Side-chain substitutions in a minibinder against a bacterial acylphosphatase

The target is a bacterial acylphosphatase: METTGRKMVISGRVQGVGFRYYCIRHAQRLGIRGYVKNLPDGSVLVQAYGMPLQMEKFTRLVLKGPAFAQVTGAETDIVPDDPDVLSFEVRF

The starting binder has 68 residues: METPEEQKERKLFEIIKGLILAAKNAEKAGEITEDEFHYILDQYEQALKRIGPHAYLLFQELYKKHLQ

Computed backbone of the complex, before any changes:
């Protein structure tokens, strides 16, 4: 019914492979807001907000990853929407 | 005022910055794709992070100012 939020911590060979841009491109196409951030332990944090159907599609793409990535695991949590987040971007 | 260690990091950053901007120009010219550019960019980011915290800070400033 309403916008849902999802926090995903993606493990594997996911940094240094264009993962964050891959997330941006698909988030923009699907109307997903949020951010993507490389974490110090080598994982990637994807914080996403969007409609449930689009969120499901986005999550499947994130878990697949771009061609040079190898996703080996993910921790996913439901989070509340943040209406102040208006776009999808890289954070550092 | 940068320390001597930070000046070494800046020198290496300036070399890599030139390579990043050349790759961005190649992408704009259609010689490489956006996906290829962002793969290259991520590789250079990892190298700058390994060089040191000052080099990585300079990368973050470059990204915010020029690379979206």
């Amino acid at each position: 019914m309403e916008t849902t939020g999802r926090k995903m911590v993606i493990s594997g060979r996911v940094q240094g492979v264009g993962f964050r841009y891959y997330c941006i491109r698909h988030a923009q196409r699907l109307g997903i807001r949020g951010y993507v951030k490389n974490l110090p332990d080598g994982s990637v944090l994807v914080q996403a907000y969007g409609m449930p159907l689009q969120m499901e599609k986005f999550t499947r793409l994130v878990l697949k990853g771009p061609a040079f990535a190898q996703v080996t695991g993910a921790e996913t949590d439901i989070v509340p929407d943040d209406p102040d987040v208006l776009s999808f971007e890289v954070r550092f | 005022m940068e320390t001597p260690e930070e000046q070494k990091e800046r020198k290496l950053f300036e070399i890599i910055k030139g390579l990043i901007l050349a790759a961005k120009n190649a992408e704009k010219a259609g010689e490489i794709t956006e996906d290829e550019f962002h793969y290259i960019l991520d590789q250079y980011e990892q190298a700058l992070k390994r060089i040191g915290p000052h080099a990585y800070l300079l990368f973050q400033e470059l990204y915010k100012k020029h690379l979206q």

Every structure and every effect on binding described here is a computer prediction, not a measurement.

The first variant makes two substitutions in the binder, p.Lys11Ala and p.Gln60Val. Lys11, in helix 1, has no lasting contact with the target, while Gln60, in helix 3, rests against target Phe92. The pair is predicted to strengthen binding, and this variant becomes the template, the design on which further substitutions are made. Val60 still meets target Phe92, and its nonpolar side chain plausibly suits that ring better, though the two changes cannot be separated. Elsewhere, binder Asp42 gains hydrogen bonds to the target backbone at Gly16 and Val17, and target Tyr21 trades its contact with binder Glu34 for one with binder Leu41.

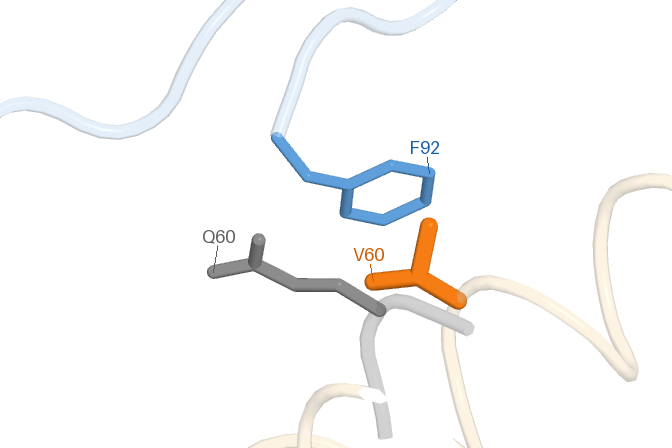
The p.Gln60Val substitution beside target Phe92, with the old side chain in gray, the new one in orange and the target in blue. Here and below, any dashes link polar atoms that lie close in one sampled model; the text follows the consensus of the predictions, so the two can differ.

Next come p.Leu41Ile and p.Asp42Glu, in helix 2. Leu41 leans on target Tyr21. Asp42 hydrogen-bonds to the target's loop backbone from Gly16 to Gly18 and forms a salt bridge with target Arg20. Binding is predicted to weaken sharply. Glu42 keeps those polar bonds and even reaches the backbone of target Phe19, but neither new residue holds target Tyr21, and binder Glu45 and Phe59 lose their contact with target Phe92. The added hydrogen bonding apparently cannot make up for the lost packing.

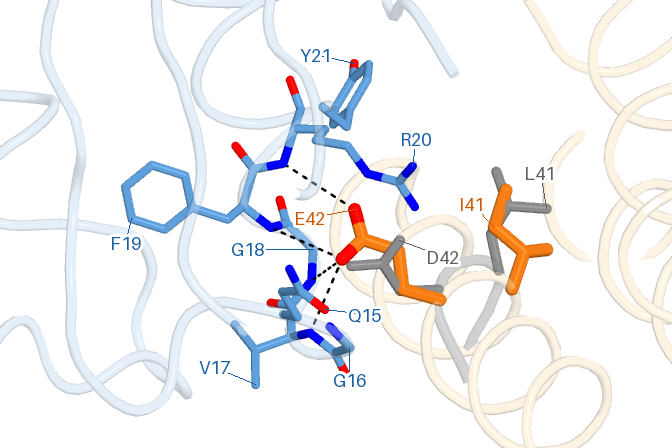
The p.Asp42Glu and p.Leu41Ile substitutions with the target segment from Gln15 to Tyr21.

Another helix 2 variant combines p.His38Gln and p.Glu45Ser. His38 lies against target Tyr21, and Glu45 forms a salt bridge with target Arg20 while touching target Phe92. This combination is predicted to weaken binding greatly, and the binder can no longer be placed reliably on the target. Serine is short and uncharged, so loss of the salt bridge is one likely cause.

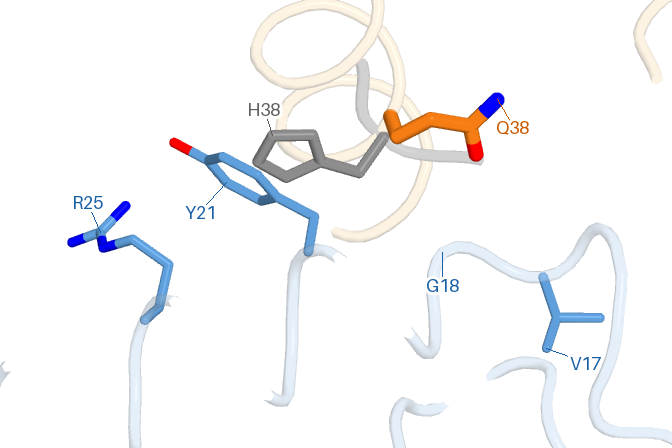
The p.His38Gln substitution among target Val17, Gly18, Tyr21 and Arg25.

With p.Val60His and p.Gln68His, the changes fall on the valine beside target Phe92 and on the binder's terminal glutamine, which only grazes target Glu89. The prediction is for much weaker binding. His60 still contacts target Phe92, and His68 finds no stable partner. The contacts that binder Leu41 and Asp42 gained in the first variant disappear, suggesting that a polar residue at position 60 may seat the binder less favorably.

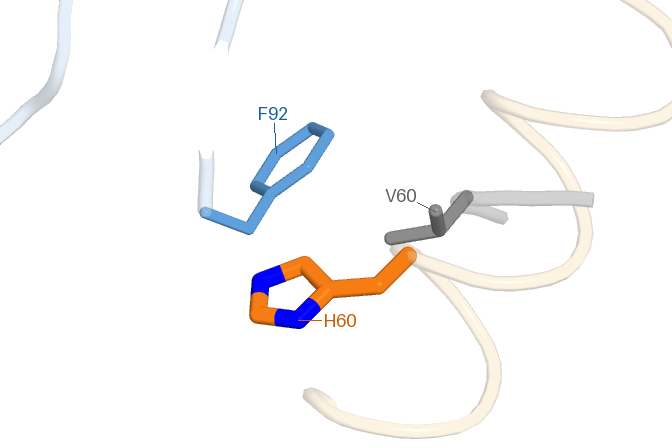
The p.Val60His substitution next to target Phe92.

The same two residues, facing target Phe92 and Glu89, are then changed by p.Val60Ile and p.Gln68Met. These are predicted to leave binding essentially unchanged, so the template is kept. Ile60 maintains the contact with target Phe92, and Met68 settles against target Glu89 without evident benefit. Isoleucine, branched and nonpolar like valine, probably does the same job.

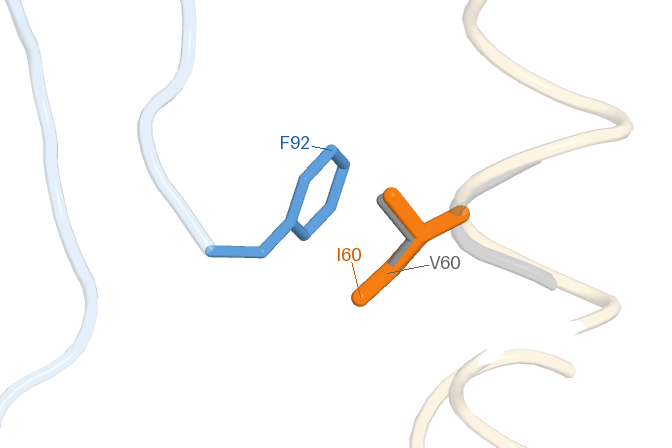
The p.Val60Ile substitution next to target Phe92.

The next variant pairs p.Leu41His with p.Asp42Glu, replacing the leucine on target Tyr21 and the aspartate bonded to the target's Gly16 to Gly18 loop and Arg20. It is predicted to weaken binding severely, and no dependable bound arrangement emerges. Glutamate preserves the charge but adds a methylene group, which may upset the spacing between helix and loop. The more polar histidine could also contribute.

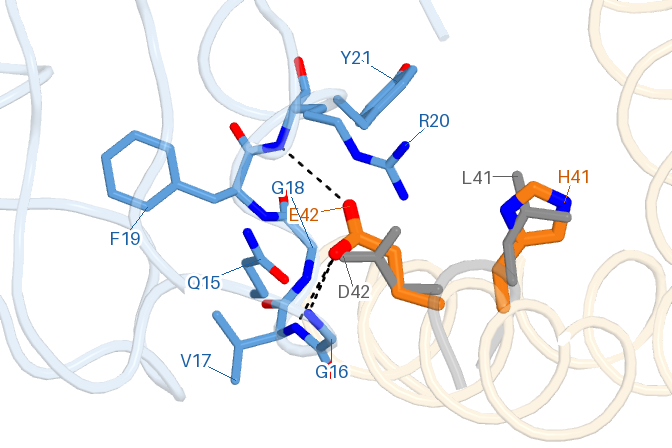
The p.Asp42Glu and p.Leu41His substitutions with target residues Gln15 through Tyr21.

In p.Glu34Ala with p.Glu45Gln, two acidic residues of helix 2 become neutral. In the template, Glu34 forms a salt bridge with target Arg25, and Glu45 with target Arg20. Predicted binding is far weaker, and the binder's position becomes uncertain. Because glutamine is close to glutamate in size, the result suggests that charge matters at one or both sites.

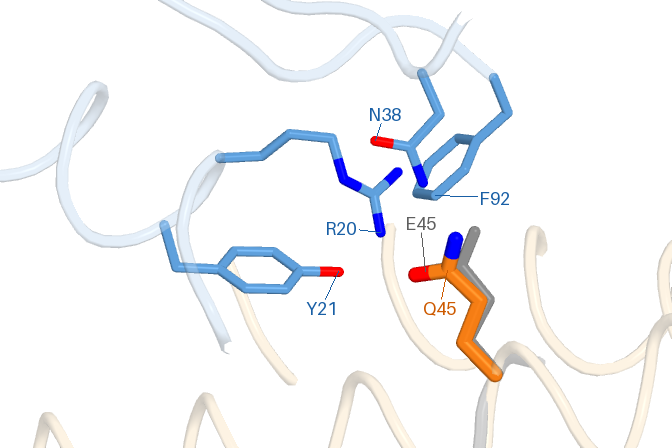
The p.Glu45Gln substitution, overlaid on the template's pose, with target Arg20, Tyr21, Asn38 and Phe92.

The substitutions p.Gln43Trp and p.Phe59Arg span helices 2 and 3. Gln43 hydrogen-bonds to the backbone of target Gly16, and Phe59 sits against target Phe92. Together they are predicted to weaken binding greatly, leaving no trustworthy model of the complex. Tryptophan may be too bulky beside the loop, and arginine puts a charge where two nonpolar rings met. Either could be responsible.

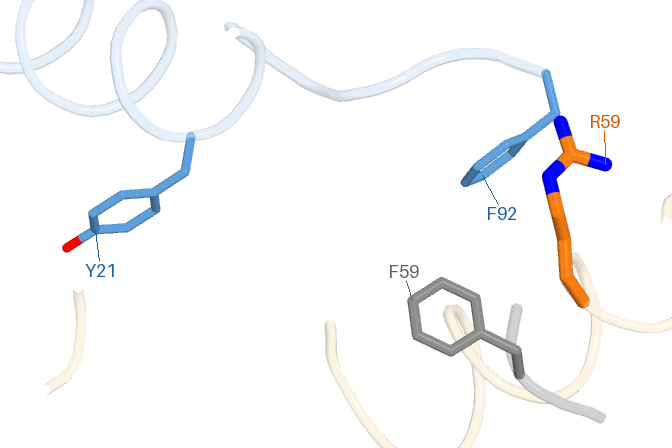
The p.Phe59Arg substitution with target Tyr21 and Phe92.

Another variant carries p.Glu45Tyr and p.Tyr56Leu. Glu45 contacts target Arg20 and Phe92, whereas Tyr56, in helix 3, just brushes that phenylalanine. Binding is predicted to weaken steeply, with no well-defined placement of the binder. A plausible reading is that an aromatic ring at position 45 cannot stand in for the carboxylate.

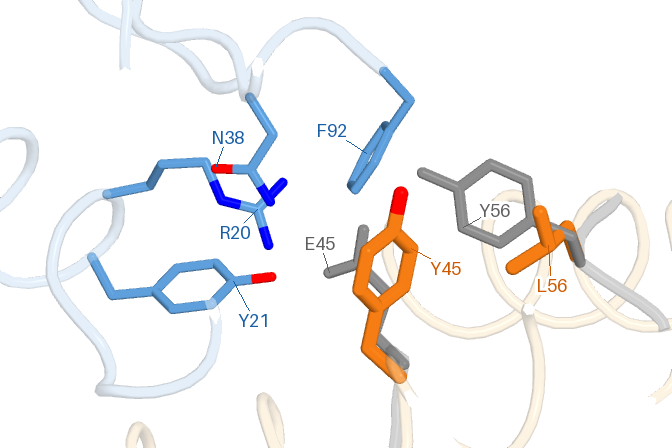
The p.Glu45Tyr and p.Tyr56Leu substitutions, overlaid on the template's pose, with target Arg20, Tyr21, Asn38 and Phe92.

The pair p.Tyr39His and p.Glu45Ala alters Tyr39, which nestles against target Val17 and Phe68, along with the acidic partner of target Arg20. Here the prediction is a large weakening of binding, and the complex is too uncertain to read contacts from. Alanine cannot form the salt bridge, and the smaller, more polar histidine may cover the hydrophobic patch less well.

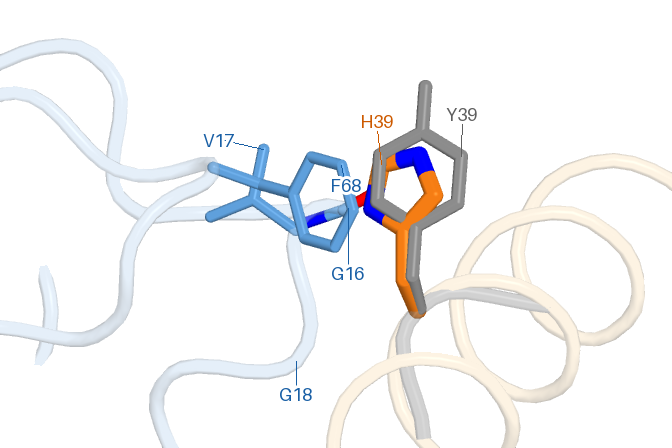
The p.Tyr39His substitution, overlaid on the template's pose, with target Gly16, Val17, Gly18 and Phe68.

Next are p.His38Leu and p.Tyr56His. His38 contacts target Tyr21, and Tyr56 makes only glancing contact with target Phe92. This variant is predicted to strengthen binding greatly and becomes the template, retaining Ala11 and Val60. Leu38 fits against target Tyr21, Tyr22 and Arg25, while His56 lies more fully against target Phe92. Target Arg25 exchanges its salt bridge with binder Asp35 for one with binder Glu27, and binder Glu34 adds a bridge to target Arg29. Leucine probably suits the surface formed by the tyrosine rings and the arginine's hydrocarbon stem, but His56 may share the credit.

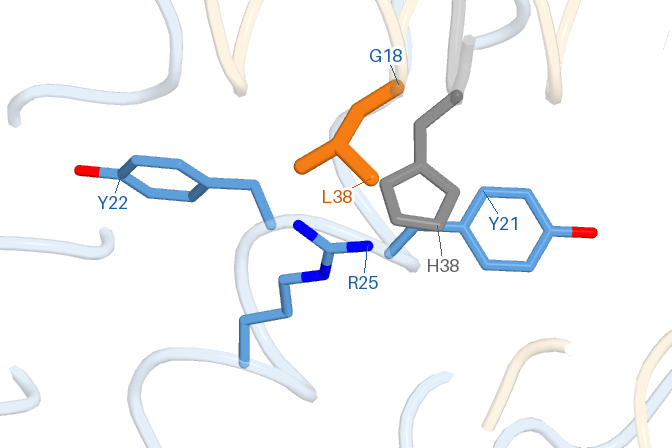
The p.His38Leu substitution among target Gly18, Tyr21, Tyr22 and Arg25.

On this template, p.Asp42Glu and p.Glu45Ile change both acidic partners of target Arg20. Asp42 also holds the target's loop backbone, and Glu45 now hydrogen-bonds to target Tyr21 as well as touching target Phe92. The substitutions are predicted to weaken binding drastically, and the binder has no reliable position. Isoleucine can supply neither polar interaction of Glu45, and the longer acid at position 42 may fit poorly.

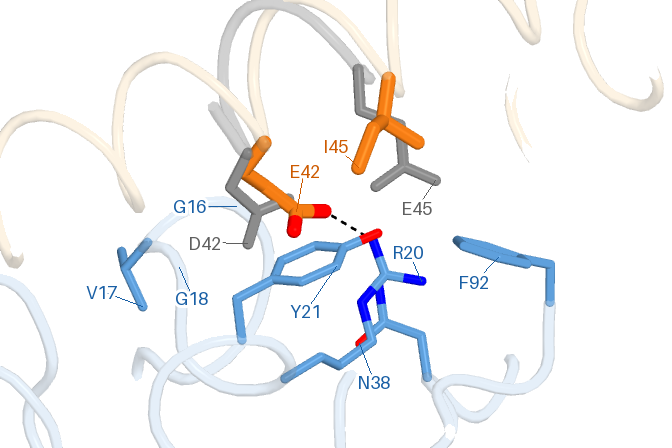
The p.Asp42Glu and p.Glu45Ile substitutions with target Gly16 to Gly18, Arg20, Tyr21 and Phe92.

The following variant joins p.Glu27Met to p.Leu38Phe. Glu27 reaches from helix 1 to pair with target Arg25, and Leu38 touches target Tyr21, Tyr22 and Arg25. Much weaker binding is predicted. Phe38 keeps the leucine's neighbors and adds target Gly18, but Met27 makes no stable contact, binder Glu34 loses target Arg29, and binder Phe59 loses target Tyr21. The missing charge, displacement by the larger ring, or both could account for this.

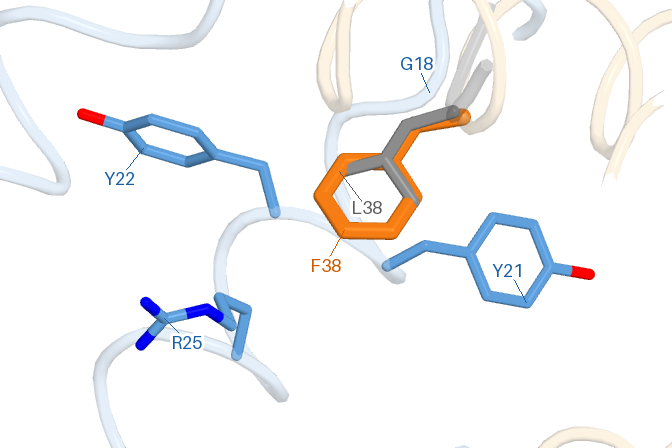
The p.Leu38Phe substitution among target Gly18, Tyr21, Tyr22 and Arg25.

With p.Glu34Tyr and p.Val60Ala, the residues replaced are the glutamate bridging target Arg25 and Arg29 and the valine on target Phe92. The variant is predicted to weaken binding. Tyr34 lies along target Arg25 and hydrogen-bonds to it, but the salt bridges from binder positions 34 and 27 are gone. Ala60 still touches target Phe92, while binder Tyr63 leaves that ring and picks up target Ile24. Poorer charge pairing and thinner packing are both likely contributors.

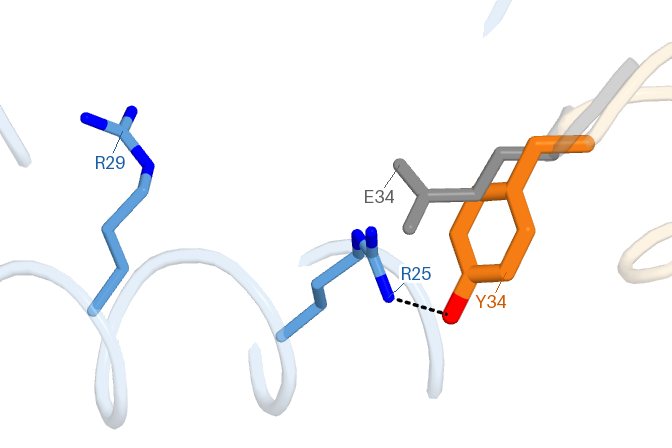
The p.Glu34Tyr substitution with target Arg25 and Arg29.

The combination of p.Glu34Gln and p.Glu45Tyr again involves Glu34, paired with target Arg25 and Arg29, and Glu45, which meets target Arg20, Tyr21 and Phe92. Binding is predicted to weaken greatly, and no convincing complex results. Both new side chains can form hydrogen bonds, so the missing negative charge is a reasonable suspect, as is the bulk of tyrosine.

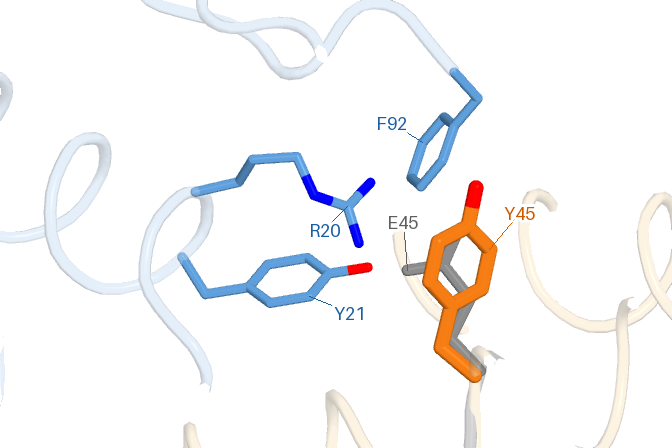
The p.Glu45Tyr substitution, overlaid on the template's pose, with target Arg20, Tyr21 and Phe92.

In p.Phe37Val with p.Glu45Ser, the changes affect Phe37, a helix 2 residue that skims target Arg25, and the glutamate contacting target Arg20, Tyr21 and Phe92. This pair is predicted to weaken binding severely, leaving the binder's placement unresolved. Since Phe37 has so little contact with the target, losing Glu45 is the likelier cause, though the phenylalanine might support the binder's own fold.

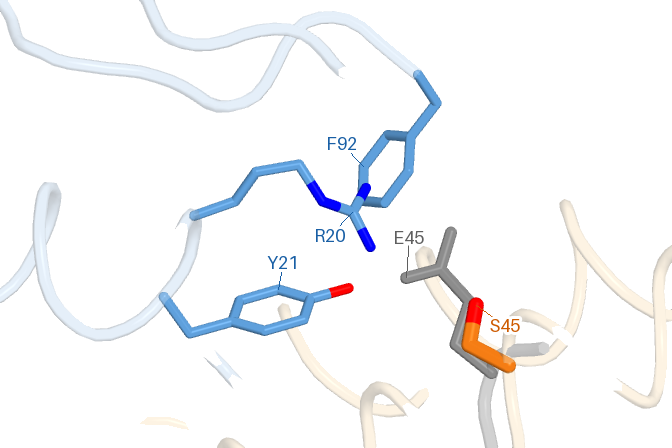
The p.Glu45Ser substitution, overlaid on the template's pose, with target Arg20, Tyr21 and Phe92.

The best design overall carries p.Lys11Ala, p.His38Leu, p.Tyr56His and p.Gln60Val, and is predicted to bind far more strongly than the starting binder, with a confidently modelled interface. Its sequence is: METPEEQKERALFEIIKGLILAAKNAEKAGEITEDEFLYILDQYEQALKRIGPHAHLLFVELYKKHLQ

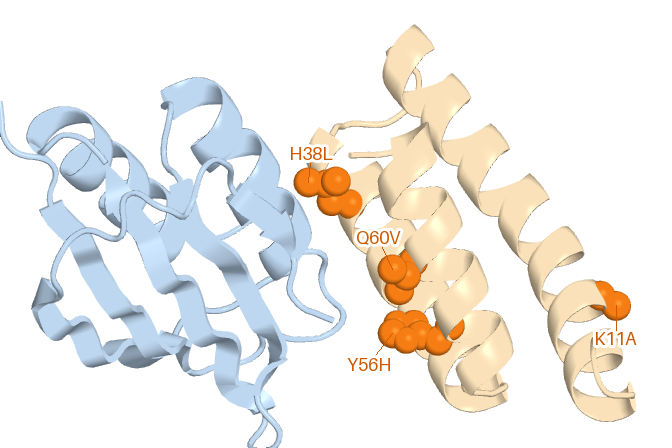
The whole final complex, with the target in pale blue, the binder in pale orange and side chains that differ from the start as orange spheres.

Against this target, the predictions favor acidic binder side chains facing the target's arginines. Binder Asp42 and Glu45 share target Arg20, with Asp42 also bonding to the target's Gly16 to Gly18 backbone. Binder Glu27 and Glu34 pair with target Arg25, and Glu34 also reaches target Arg29. Every variant that replaces Glu45 or lengthens Asp42 is predicted to bind much more weakly. Substitutions always come in pairs here, so these recurring patterns are better evidence than any single result.

Around those charges, the predictions favor closely fitting, mostly nonpolar side chains: leucine at binder positions 38 and 41 against target Tyr21, binder Tyr39 on target Val17 and Phe68, and valine or isoleucine at position 60, joining binder His56, Phe59 and Tyr63 around target Phe92. Binder Gln43 adds a hydrogen bond to the target loop. The changes they disfavor are neutralizing the interface acids, placing a large ring at position 38 or 43, and putting polar or charged residues at positions 41, 59 or 60.